Side-chain changes in a minibinder against a Desulfuromonadales PAS domain-containing protein

The target was a PAS domain-containing protein from Desulfuromonadales.

Target sequence: MAAERNAPCPCGSGLKYKKCCLNNGVTATKKLLGITPAELVGNRVEAFRRNDFGFIYDTYHPESNFRLQFPSRSDYIKYGQATLDKDYRINSCDILQHRQLNETRAQVLFFLSVHYQRQDLEYFELSEFHLHQGQWYYLESHRLERAEFSGSVEEITYEKMEQSGICF

Starting binder sequence: GSELLDFGDGFPEITVEFIEDVMDDDETNEFLRQAIEANRAKLERYLKKPTSNPDKIRKIERKIDRLERILEEREQ

All structures and outcomes described here were computed, and none was measured in an experiment.

1. The first candidate carried the binder changes D6T, F7R and A38E. In the binder's N-terminal loop, D6 had rested on target C167 and F7 on target F66, F70 and Y79. A38, in helix 2, had touched target L68 and Q69 and made a backbone hydrogen bond to N65. Predicted affinity fell sharply from the starting level. No reliable binding pose emerged, so it is only an inference that long, charged side chains fitted poorly in place of the nonpolar ones.

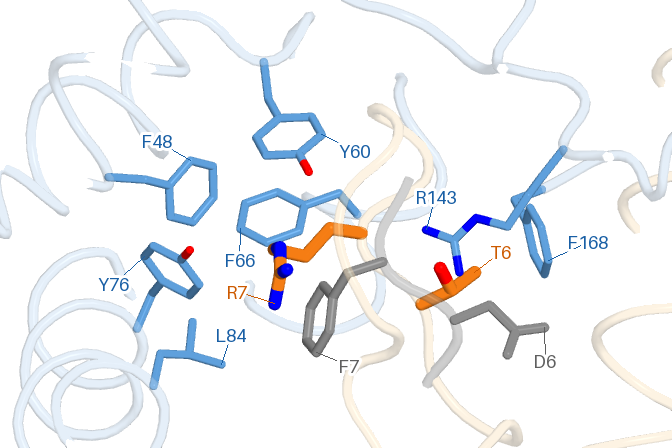
Binder F7R and D6T near target F66, Y76 and R143, with old side chains in gray, new ones in orange and target residues in blue. In every panel, a dashed line is a polar contact in that particular model; the text counts only contacts that most of the models share.

2. G8Y and G10W replaced loop glycines that had only grazed the target, G8 near Y138 and F168 and G10 near Y88 and E125. The pair was computed to be unfavorable against the start, and the binder could not be placed with confidence. The loop may have lacked room for rings or needed glycine's backbone freedom.

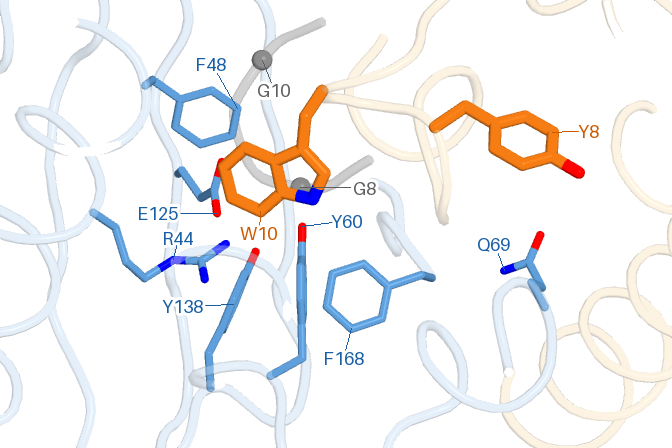
G10W and G8Y, laid onto the earlier pose, near target R44, E125 and Y138.

3. Next came L5T, D9L and K42R. Loop residue L5 had touched target Q69, while D9 had formed a salt bridge with target R44, touched F48 and made a backbone hydrogen bond to Y88. K42, in helix 2, had hydrogen-bonded to the target backbone at I166 and C167. Predicted binding was reduced relative to the start. Losing the salt bridge may have mattered, but there was no dependable pose to show it.

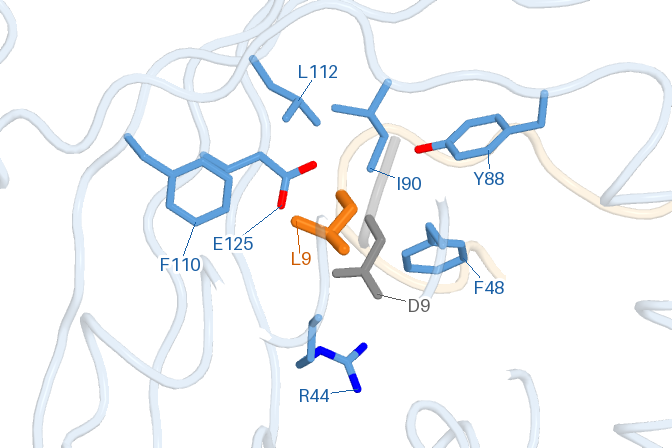
D9L near target R44, F48, Y88 and E125.

4. F7Y and Y46L altered the loop phenylalanine beside target F66, F70 and Y79, and a helix 2 tyrosine that had lain on target G165 and I166 and hydrogen-bonded to the I166 backbone. Together they were predicted to weaken binding greatly, and the start was kept. The new contacts were uncertain. Leucine cannot make a side-chain hydrogen bond, though the added hydroxyl at position 7 could also have been responsible.

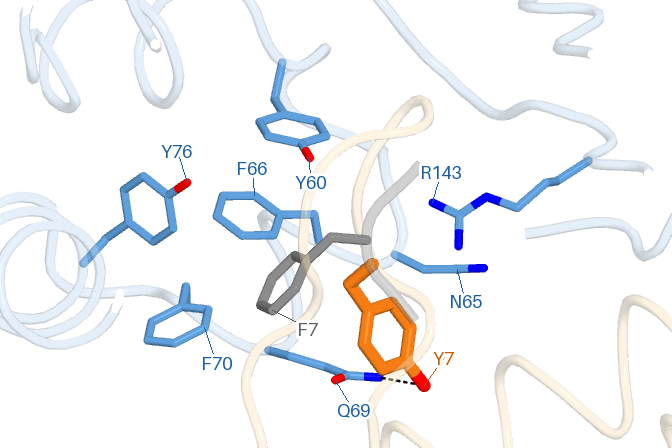
F7Y near target Y60, F66, F70 and Y76.

5. D9H and G10Q changed the aspartate paired with target R44, which also sat near the like-charged E125, and the lightly contacting glycine next to it. Predicted affinity dropped far below that of the start, with no trustworthy pose. Any relief from charge repulsion was perhaps outweighed by a lost salt bridge or a more constrained loop.

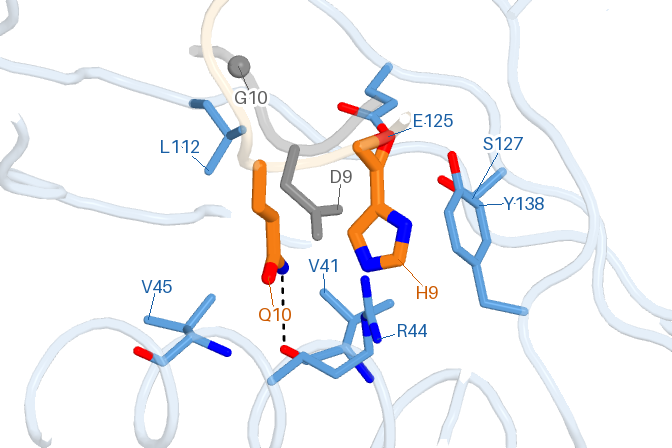
D9H and G10Q near target R44, E125 and Y138.

6. F18Q and F31L replaced rings that had leaned on target Y79 from helix 1 and on target F70 from helix 2, respectively. Predicted binding was improved, and this became the best design so far. L31 kept the F70 contact, Q18 only brushed target T83, Y116 and Q117, and binder D9 gained contact with target Y138. These contacts did not clearly explain the gain, and neither change was tested alone.

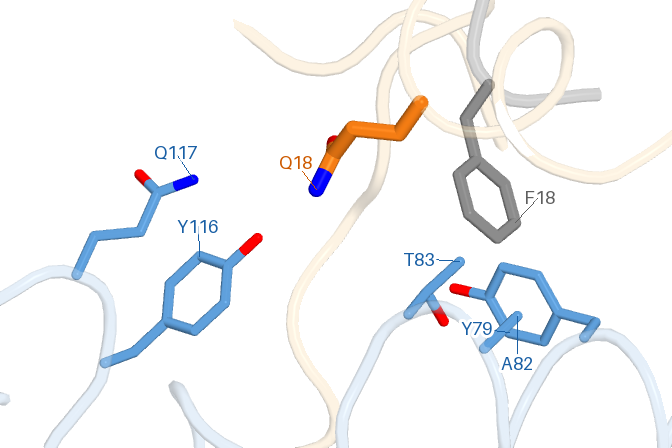
F18Q near target Y79, T83, Y116 and Q117.

7. L5I, E13R and Q34L were added to that design. In the loop, L5 had touched target Q69 and E13 had skimmed Y116, while Q34 in helix 2 had rested on target Q69 and P71. The set was computed to be unfavorable. L34 kept those neighbors and R13 made a backbone hydrogen bond to Y116, but I5 found no steady partner. The pose moved, separating binder D6 from its salt-bridge partner R143, F7 from target F66 and D9 from target F48, which suggests a less well seated loop.

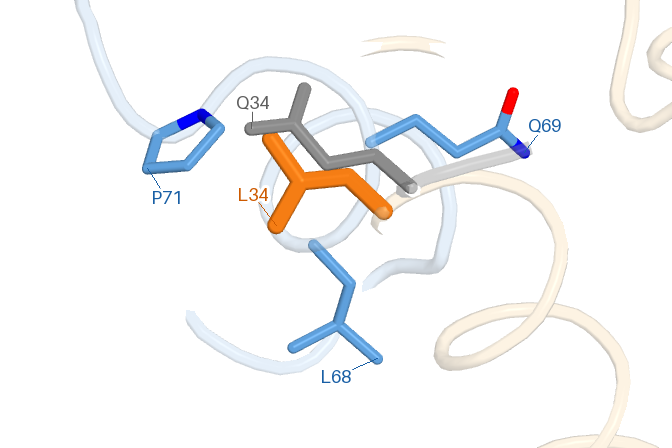
Q34L beside target L68, Q69 and P71.

8. This candidate combined L5A, Q18I and A38K. L5 had contacted target Q69, Q18 had lain loosely near target T83, and A38 had sat against target N65, L68 and Q69. Predicted affinity fell steeply compared with candidate 6, and no convincing pose was found. As with A38E, a long side chain may have crowded a spot where helix 2 ran close to the target.

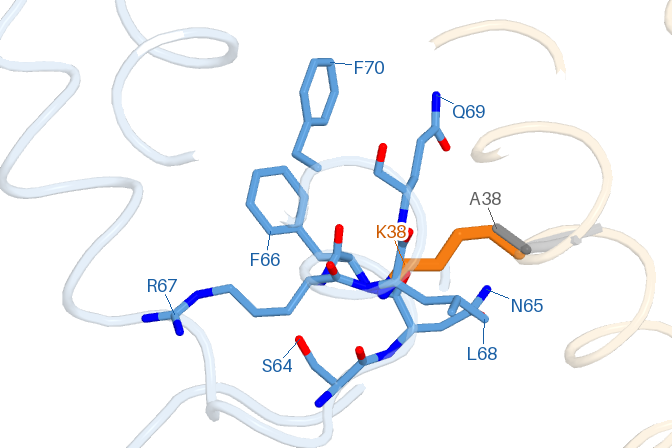
A38K, laid onto the earlier pose, near target N65, L68 and Q69.

9. F7D, F11V and K49Q all fell in loops. F7 had touched target F66, Q69 and F70, with a backbone hydrogen bond to Y60, and F11 had nestled against target F48, Y76 and L84. K49 had hydrogen-bonded to target H142 and the E162 backbone. Predicted binding was greatly reduced. The pose was unresolved, but removing both rings and placing a charge among aromatic residues was a plausible cause.

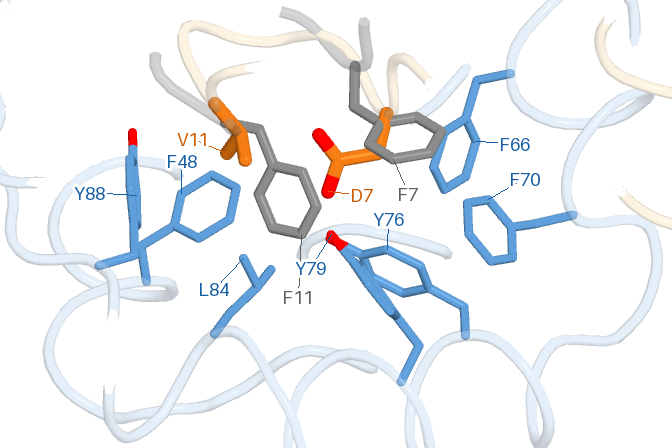
F7D and F11V near target F48, F66, F70 and L84.

10. D9I and F11W replaced the salt-bridge partner of target R44 and the ring lying on target F48, Y76 and L84. Predicted binding was essentially unchanged, so candidate 6 remained the best design so far. In a shifted pose, I9 touched target Y138 and W11 reached target F48, F53, G80 and L84. Binder K56 gained a hydrogen bond to target H142, while binder F7 left target F66. New contacts may have offset the losses, so the R44 salt bridge did not appear indispensable.

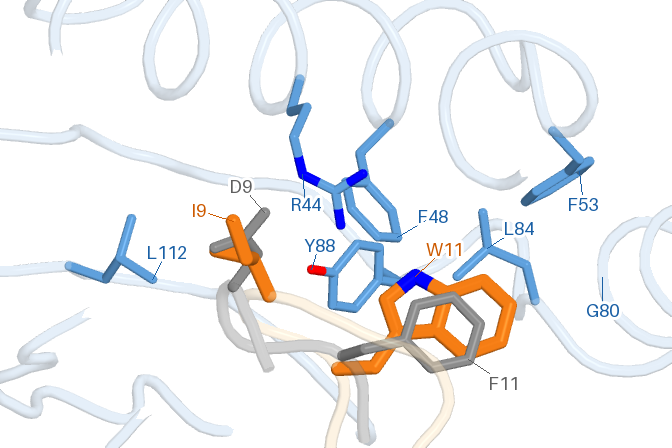
D9I and F11W near target R44, F48, F53 and L84.

11. L31A, A35R and A38I all lay in helix 2. L31 had touched target F70, A35 had just reached Q69, and A38 had sat against N65, L68 and Q69. The combination was computed to be strongly unfavorable. With no reliable pose, the cause could only be inferred: lost packing at position 31, too much bulk at 35 or 38, or both.

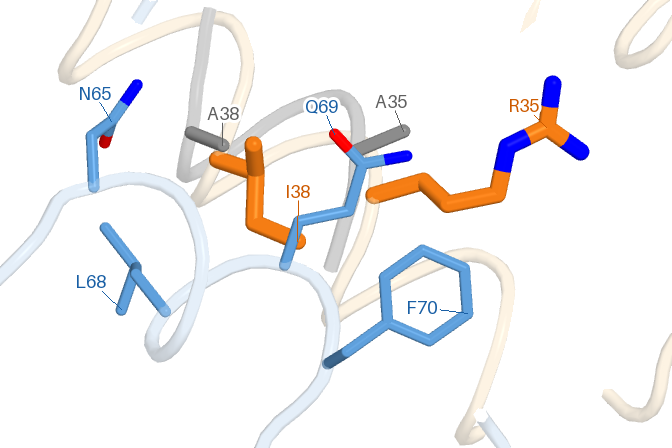
A38I and A35R, laid onto the earlier pose, near target N65, L68 and Q69.

12. F7Q, L31F and Q34R changed the loop residue on target F66, Q69 and F70, restored the original ring beside F70, and replaced the glutamine on target Q69 and P71. Predicted affinity rose substantially, making this the best design so far. Q7 kept the F66 contact and the backbone bond to Y60, and hydrogen-bonded to target Y76 and Y79. F31 covered Q69 and F70, while R34 added a hydrogen bond to the Q69 backbone. Binder L5 gained target F66, and F11 traded target L84 for R44 and I56. A neutral amide probably suited the tyrosine hydroxyls in a way that arginine, tyrosine and aspartate had not, although the credit belonged to the changes jointly.

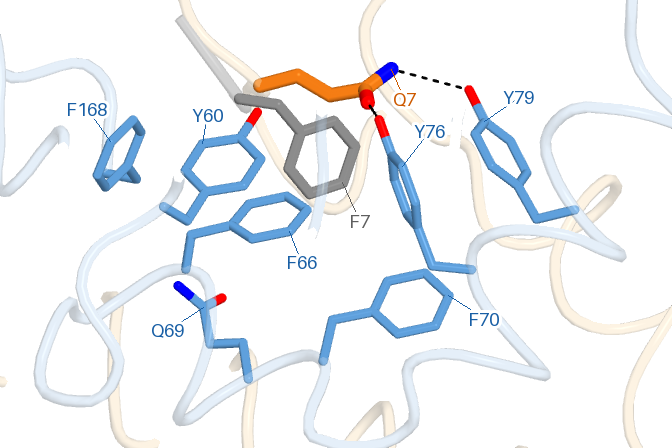
F7Q among target Y60, F66, Y76 and Y79.

13. L4T, A35N and K42Y were made on candidate 12. Loop residue L4 and helix residue A35 had only skirted target Q69, whereas K42 had bonded to the target backbone at I166 and C167. These changes were predicted to weaken binding severely. N35 hydrogen-bonded to Q69, T4 had no stable contact, and Y42 merely touched C167. The binder shifted, and its L5 left target F66, Q69 and F70. The ring probably could not substitute for lysine's hydrogen bonds.

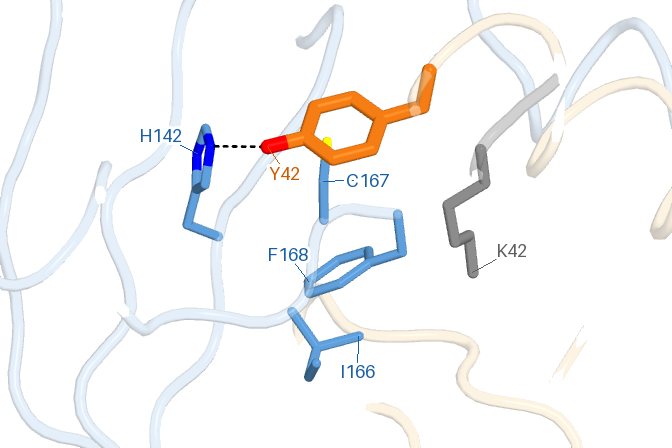
K42Y near target H142, I166, C167 and F168.

14. P12V and R34V replaced a loop proline resting on target F48 and Y88 and the arginine bonded to the target's Q69 backbone. Predicted binding was much reduced. In an altered pose, V12 met target L84, Y88 and Y116, and V34 touched L68 and Q69 without a hydrogen bond. Binder L5, D6 and Q7 lost target F70, C167 and F66, respectively. Proline's rigidity, arginine's bond or both may have held the earlier arrangement.

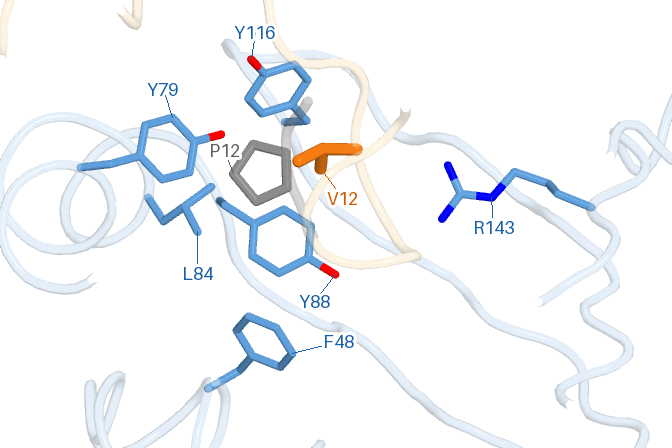
P12V near target F48, L84, Y88 and Y116.

15. G8P and G10A changed the loop glycines. G8 had made only glancing contacts, around target Y138 and R143, while G10 had formed backbone hydrogen bonds with target Y88 and E125. Predicted affinity fell by a wide margin. The pose shifted so that P8 lay on target F66, Q69 and F70, the same residues that binder L5 lost, and the A10 backbone bonded to target R143 instead. The earlier loop shape likely depended on at least one of these glycines.

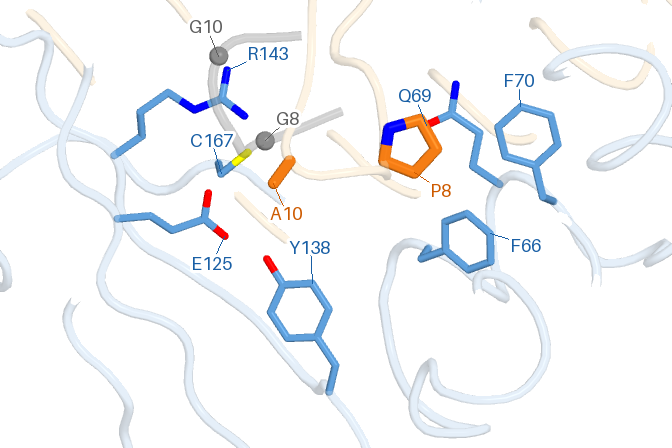
G10A and G8P, with the old binder laid onto the new pose, near target F66, Q69, F70 and R143.

Candidate 12 was the best design overall, with predicted binding far stronger than at the start. It carried F7Q, F18Q and Q34R, position 31 having returned to phenylalanine.

Final binder sequence: GSELLDQGDGFPEITVEQIEDVMDDDETNEFLRRAIEANRAKLERYLKKPTSNPDKIRKIERKIDRLERILEEREQ

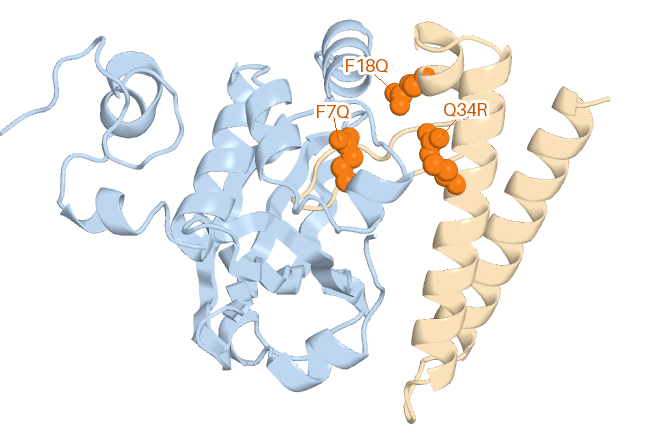
The final complex, with the target in pale blue, the binder in pale orange and side chains that differ from the start as orange spheres.

The predictions favored an interface carried mainly by the binder's N-terminal loop and helix 2, though changes always came in groups and single-position preferences remain inferences. In the loop, they favored nonpolar L5 and I14 against target F66 and F70, neutral Q7 hydrogen-bonding to target Y76 and Y79, and an aromatic residue at 11 followed by proline, both beside target F48. Glycines at 8 and 10 were preferred. D9 paired with target R44, although isoleucine was tolerated there alongside W11.

In the helices, the favored design placed Q18 by target Y79 and T83, F31 on target F70, R34 at the target's Q69 backbone and a small alanine at 38. Binder K42 and Y46 hydrogen-bonded to the target backbone around I166, supported by R45 at target E140 and the loop residue K49 at target H142. The predictions argued against charge at position 7, larger residues in place of the loop glycines, bulk at 38, and giving up the hydrogen bonds at 34, 42 and 46.